Researcher: How does a small helical binder cover a surface where exposed hydrophobic side chains lie among charged ones? Nonpolar groups favor burial, but a charge taken out of water needs a partner. The target is a response regulator receiver protein from Acidobacteriota, possibly one domain of it, and the design is a 64-residue minibinder.

Target sequence: MKRFRLLIVDDEPLIRAGIRDGLSGRDDIEVAGECGSVSEAVDLLRSDEVDLVLLDVELPDGKGFDVIRRVGTYRMPAVVFVTAYDKYAIQAFEVNAVDYLLKPFDQSRLLASLDRVRDRLAGAGESLARRLEALIQSRETQWPQTLVVRQGERYDLISVTSVDWIEAANNYAVLHCGTVDHVFGETLASLETRLDPAKFLRVHRSVIVNSARIVAVHTMIGGVYELELRGGTRVKTGRQYRDRIRKLLGA

Starting binder: MEEIIKQIKNAKDKKELEKAYEKLVKIFKEFIKRGGSFDDSEDLSSFIKARLKLKRLMQEILSR

Structure prediction before any mutation:
Amino acid sequence: MKRFRLLIVDDEPLIRAGIRDGLSGRDDIEVAGECGSVSEAVDLLRSDEVDLVLLDVELPDGKGFDVIRRVGTYRMPAVVFVTAYDKYAIQAFEVNAVDYLLKPFDQSRLLASLDRVRDRLAGAGESLARRLEALIQSRETQWPQTLVVRQGERYDLISVTSVDWIEAANNYAVLHCGTVDHVFGETLASLETRLDPAKFLRVHRSVIVNSARIVAVHTMIGGVYELELRGGTRVKTGRQYRDRIRKLLGA
Amino acid sequence: MEEIIKQIKNAKDKKELEKAYEKLVKIFKEFIKRGGSFDDSEDLSSFIKARLKLKRLMQEILSR
């Protein structure tokens, strides 16, 4: 069984011990290391491969955010913050932390957070939402025609044809469907692989558009375009994506 | 949350949007205090939508 490796970063030995105790019933989880400072965490993350870091915000030599800055966001494993302070929750969301555990927390809250990390790393292939999508998928097309969005205890079924455009919001995608928006717990990169590329076009690092919704294309200074969608929404394309827009226009 | 969305829609300048943002942050902190997670929940979805709308309107005001 492939074990899930985590690093514990907290300057309080009793907190670290409590986390270890909370994980003792899990044979699928390995505490690969632990430390109590920013400098130690940076050294460990540079020298060892872990799937997750449980990261306190207040450390003796700085803040947990300094670990992310010094290691580099794209080299970081998944991050779950573990802290006594609610005031950093927004900043944690902004740096794409997977979760934010406010001390004190119980074992069930800790394990739920770890299961969320596992789901994110596994690409959601085993989620109930994805299984529902598979059950309703037409055999005559390789692309889903319905997306399933979990909304707490409810699952919303959204016709792909109802989606006008999709916008990134940190770890989430927002599906704009007329006057209704749906928050989808999936990145644009992941969604792009599941949507028909003939019908859904990534036009910006943070934007996918339904090509059937484009009513006008405006040329902008700097070699980029602005797409006008049905209903008046305007979306600027990214410089890296302008060849895709030219292809759409038949160039 | 509904009052804050209304404030965001009606904001006329940067100062009004900053006030709405401060209220949004307070609501998010309270959600975290209640044991909320970055899980797929209706409360988190509402926060994400409101924050995105606020960001868009701020960009429009600053580009005038």

Modeller: Every outcome here rests on scoring the interface of a predicted structure, so both are computed rather than measured. The binder's second helix lies against target D86, K87, A89, I90, Y100 and L102. The following loop sets binder F38 among target A92, F93, V98 and Y100. The third helix runs across target F93, Y172 and V183 toward E167.

Researcher: What does I48→V do in the binder's third helix?

Modeller: It ranks higher than the starting design. Valine keeps isoleucine's contacts with target F93, Y172 and V183. The shorter branched side chain may fit more comfortably, though the unchanged partners don't reveal why. This candidate becomes the parent sequence, on which further mutations are made and judged.

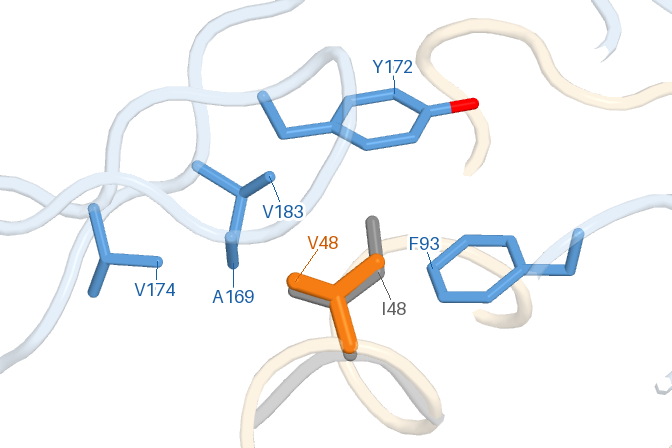
I48→V, with the old side chain gray, the new one orange, and target F93, Y172 and V183 among the residues in blue. Throughout, dashed lines are the polar contacts of just the one model drawn; only those that persist from model to model count as bonds in the text.

Researcher: And S41→N, earlier in that helix?

Modeller: The modelled interaction gets weaker. Serine only grazes target Q151 and G152, whereas asparagine hydrogen-bonds to the backbone of R150 and V183. Other contacts form too, but binder D40 loses its backbone bond to target G152, and binder E42 its salt bridge to R154. The exchange apparently costs more than it returns, so S41 stays.

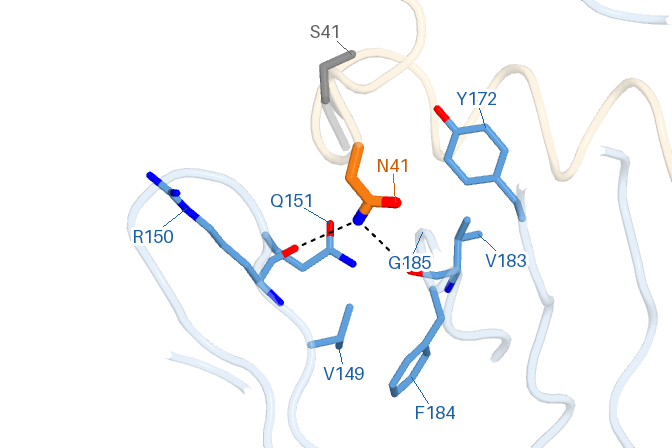
S41→N beside target R150, Q151, Y172 and V183.

Researcher: How does R51→L fare, also in the third helix?

Modeller: It ranks far lower. Arginine rests against target F93, forms a salt bridge with E94 and hydrogen-bonds to N170. The variant cannot be placed reliably, plausibly because leucine supplies neither polar interaction.

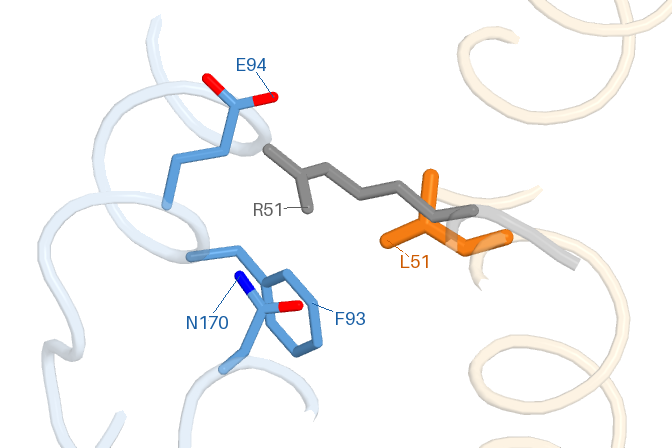
R51→L with target F93, E94 and N170.

Researcher: What about R51→V?

Modeller: That is far inferior by the score, and its placement is uncertain too. Both replacements are shorter and uncharged, suggesting that arginine's reach and polar tip matter near target E94 and N170. The parent sequence keeps R51.

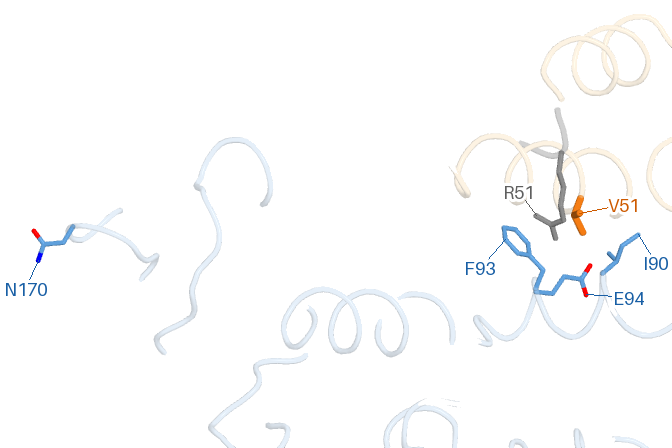
R51→V near target I90, F93, E94 and N170.

Researcher: In the second helix, what follows from K29→E?

Modeller: The ranking is essentially unchanged. Lysine lies against target K87, and glutamate touches both K87 and D86. Elsewhere, hydrogen bonds from binder G35 to target R109 and binder R51 to target N170 disappear. With opposite charges side by side on the target, neither sign may have an advantage. The mutation is not carried forward.

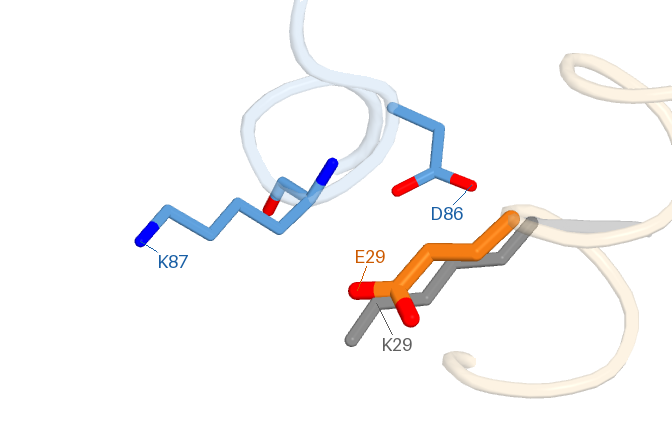
K29→E alongside target D86 and K87.

Researcher: And K49→G, in the third helix?

Modeller: The modelled interface deteriorates sharply. Lysine lies along target D181 and V183 and hydrogen-bonds to the D181 backbone. Glycine removes that side chain and tends to loosen helices; either could explain why no dependable arrangement emerges. K49 remains.

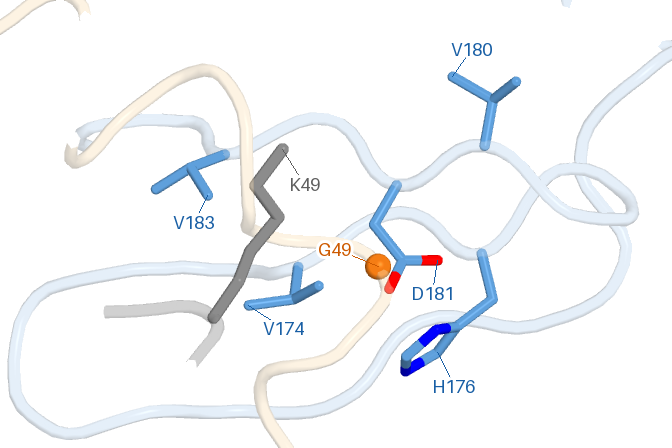
K49→G laid onto the parent sequence's pose, near target V174, D181 and V183.

Researcher: What happens with D39→R in the binder's loop?

Modeller: This candidate ranks much lower and is set aside. Aspartate forms a salt bridge with target R116, so the mutation would bring like charges together. Repulsion is a reasonable inference, although the variant's position is too uncertain to show it.

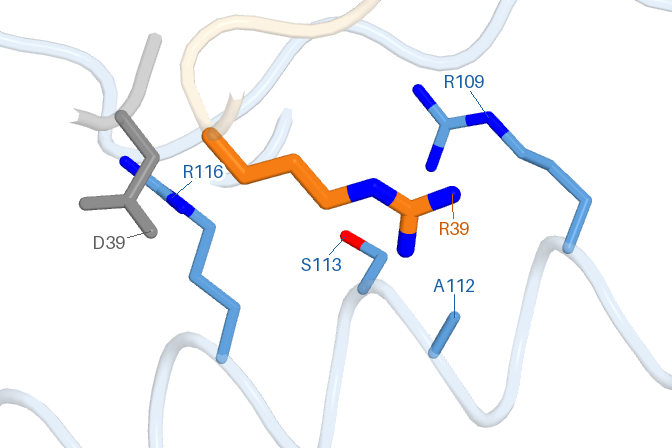
D39→R with target R109, S113 and R116.

Researcher: How about I32→L in the second helix?

Modeller: The modelled interaction gets much weaker. Isoleucine touches target Y100 and L102, while leucine retains only Y100. A new hydrogen bond from binder D40 to the target G185 backbone does not compensate. Since these side chains are isomers, the position of the branch probably governs the fit.

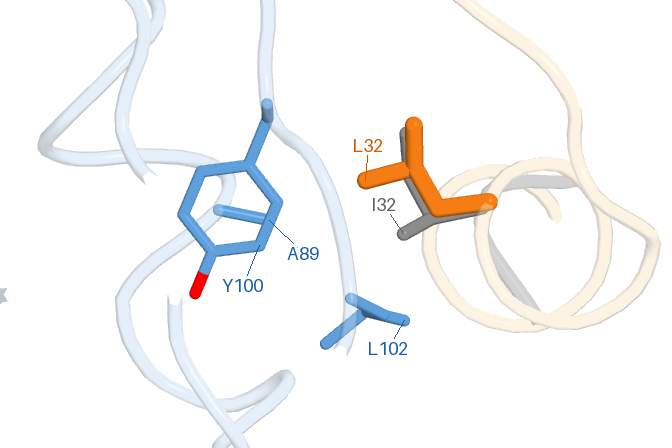
I32→L beside target A89, Y100 and L102.

Researcher: And I32→K?

Modeller: It ranks far below the parent sequence, with no trustworthy placement. A flexible, charged lysine is presumably a poor substitute for compact hydrocarbon against target Y100 and L102.

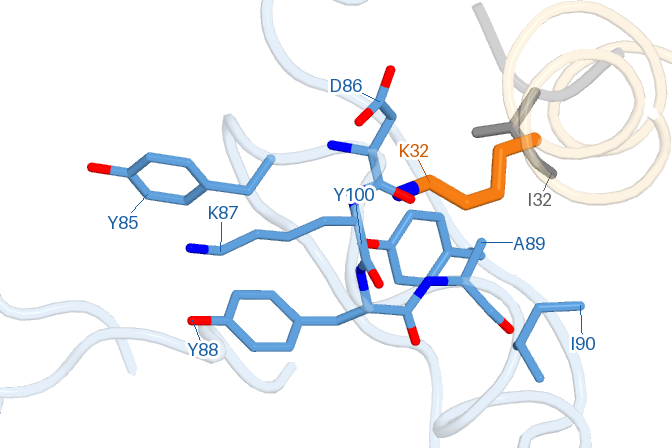
I32→K superimposed on the parent sequence's pose, with target D86, A89, I90 and Y100.

Researcher: One residue along, what does K33→Y do?

Modeller: By the score, it is greatly inferior. Lysine contacts target D86 and L102, pairing its charge with D86. The tyrosine variant has no well-defined binding mode; a bulky neutral ring cannot make that salt bridge, which may explain the drop. K33 is retained.

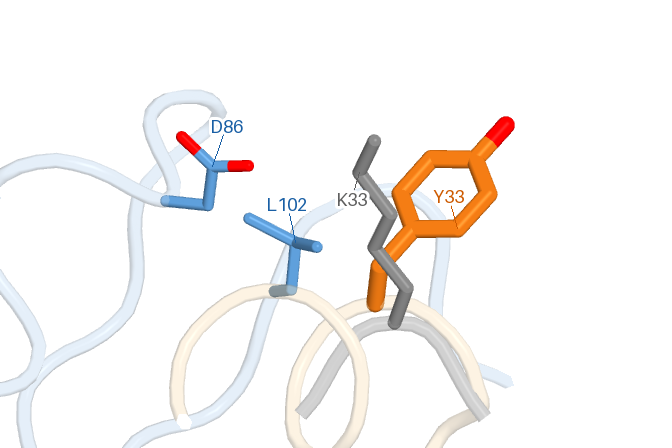
K33→Y next to target D86 and L102.

Researcher: What of F47→Y in the third helix?

Modeller: The modelled interface deteriorates greatly. Phenylalanine sits against target I90 and F93. Tyrosine adds only a hydroxyl, but burying one without a hydrogen-bond partner is costly. That explanation remains tentative because the variant cannot be positioned with confidence. F47 stays.

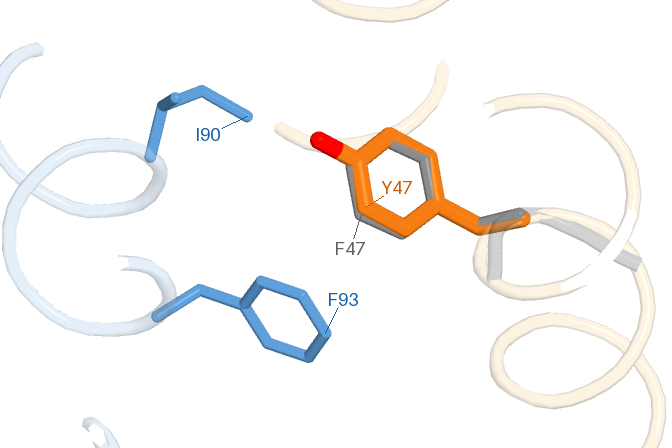
F47→Y with target I90 and F93.

Researcher: Back in the second helix, how does I32→R compare?

Modeller: It ranks far lower, and the prediction leaves its placement unresolved. Like lysine, arginine would bring length and charge to the patch formed by target Y100 and L102. Together with the leucine result, this suggests a need for both nonpolar character and a particular shape. I32 is kept.

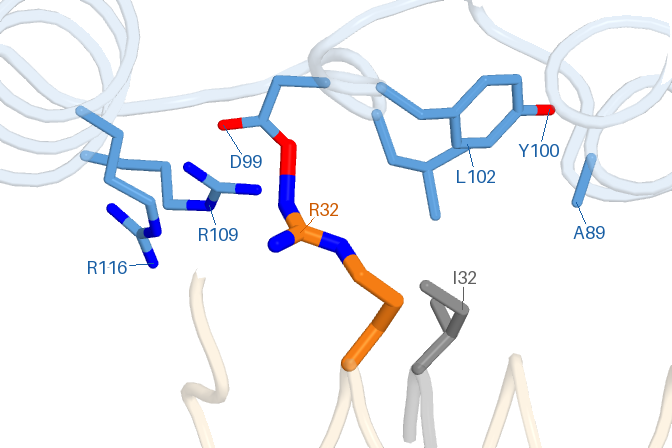
I32→R among target D99, Y100, L102 and R109.

Researcher: And L44→N in the third helix?

Modeller: The modelled interaction becomes far weaker. Leucine leans on target Y172, while the variant yields no reliable contacts to inspect. Asparagine is polar and less suited to a helix, so it could disturb either that contact or the binder's fold. L44 remains.

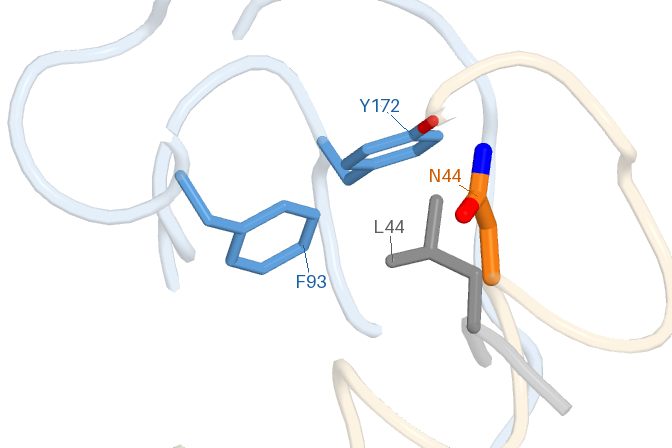
L44→N near target F93 and Y172.

Researcher: Returning to the loop, what does D39→L give?

Modeller: The modelled interface improves. Leucine gives up the salt bridge to target R116 but lies against R116 and V117, and its backbone hydrogen-bonds to R116. Binder S37 gains a hydrogen bond to target D99, while binder F28 and S41 reach target F93 and Y172, respectively. The links from binder D40 to target R150 and G152, and from binder E42 to R154, are lost.

A negative charge is therefore dispensable here. Leucine probably suits the hydrocarbon stem of target R116 without the repulsion expected from D39→R. L39 joins V48 in the parent sequence.

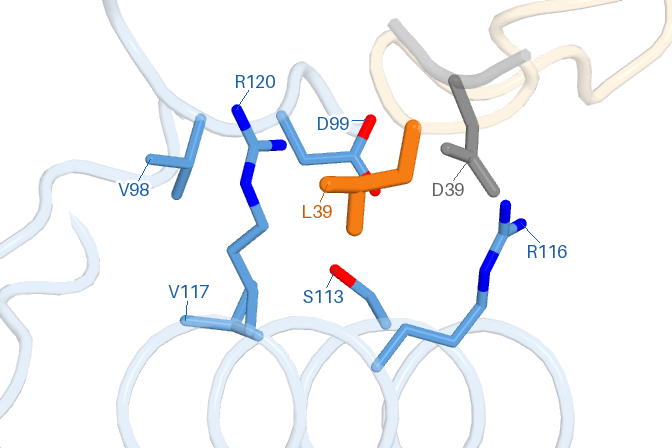
D39→L among target D99, R116, V117 and R120.

Researcher: What about F28→L in the second helix?

Modeller: It is superior by the score. Leucine touches target A89, I90 and F93, just as phenylalanine does, while binder F38 loses contact with target A97. Those contacts don't explain the gain, though less bulk might let the helix settle more easily. The parent sequence now carries L28, L39 and V48.

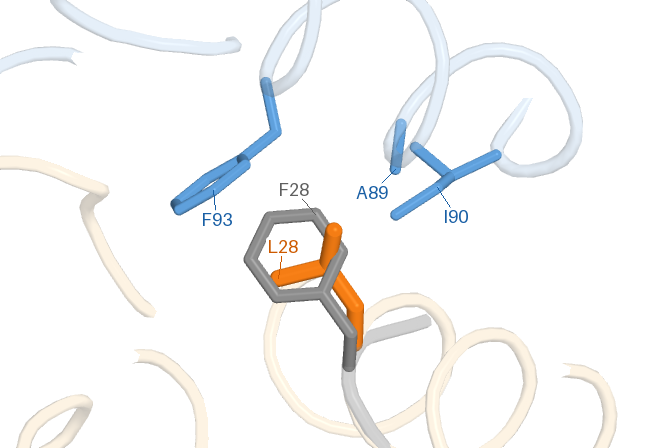
F28→L beside target A89, I90 and F93.

Researcher: How does L52→F fare in the third helix?

Modeller: That candidate ranks lower. Leucine fits against target E167, A169 and V174; phenylalanine keeps E167 but trades the others for H176. Binder R51 also loses contact with target F93, and the loop's contacts shift. The ring may be too large for leucine's niche, and L52 is retained.

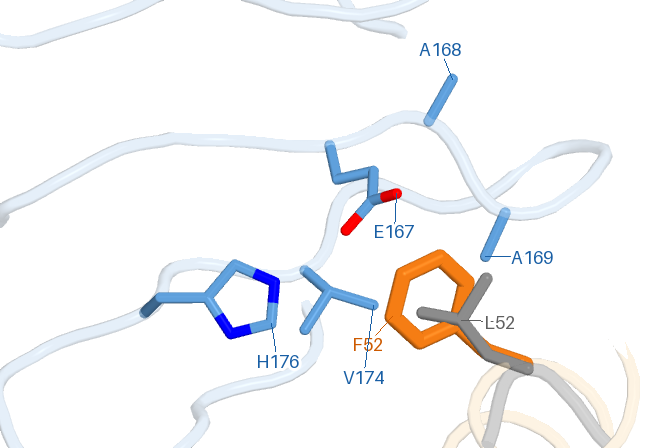
L52→F with target E167, A169, V174 and H176.

Researcher: And L44→G, in the same helix?

Modeller: The modelled interface deteriorates severely, so L44 stays. In this parent sequence leucine only brushes target Y172, and glycine scarcely meets F93 and Y172, so direct contact explains little. The loop gains some contacts, but binder F38 loses target A92, and binder L39 and D40 lose their hydrogen bond and salt bridge to target R116. Given the asparagine result, leucine may support the helix and its neighboring loop.

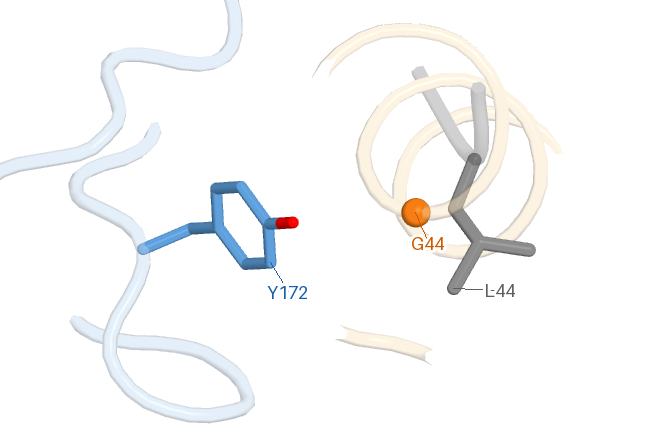
L44→G next to target Y172.

Researcher: Which design comes out best overall?

Modeller: The one combining F28→L/D39→L/I48→V. It ranks far higher than the start, and its interface is predicted with confidence.

Final binder: MEEIIKQIKNAKDKKELEKAYEKLVKILKEFIKRGGSFLDSEDLSSFVKARLKLKRLMQEILSR

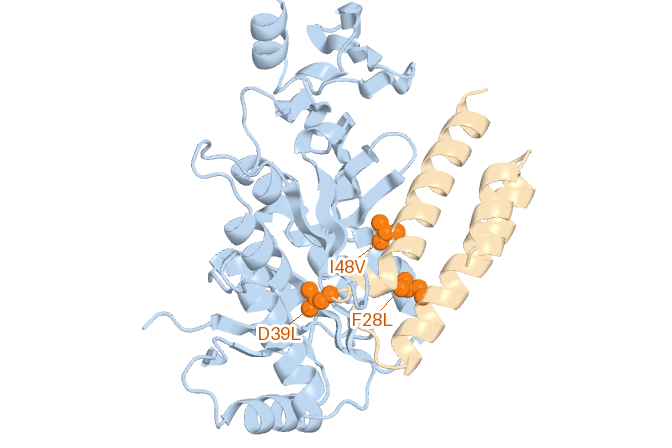
The whole final complex, with the target pale blue, the binder pale orange and the side chains from F28→L/D39→L/I48→V as orange spheres.

Researcher: What does this target want from a binder?

Modeller: The predictions favor closely fitted nonpolar side chains bordered by specific polar partners. On the second helix, that means L28 against target A89, I90 and F93, and I32 against Y100 and L102. In the loop, L39 lies along target R116, while F38 contacts F93 and Y100 and makes backbone hydrogen bonds to D99 and Y172, though no mutation tests it.

On the third helix, they favor F47 against target F93, compact V48 against Y172 and V183, L52 against A169 and V174, and leucine at 44, perhaps as structural support. Long, positive side chains are preferred at binder K33, K49 and R51, which meet target D86, the D181 backbone, and E94 with N170, respectively. Binder position 29 tolerates either charge.

The predictions disfavor removing those positive side chains, placing positive charge at binder position 32 or 39, moving the branch at 32, or adding a hydroxyl at 47 or a ring at 52. They also argue against glycine at 44 or 49 and asparagine at 41 or 44, even where new hydrogen bonds appear.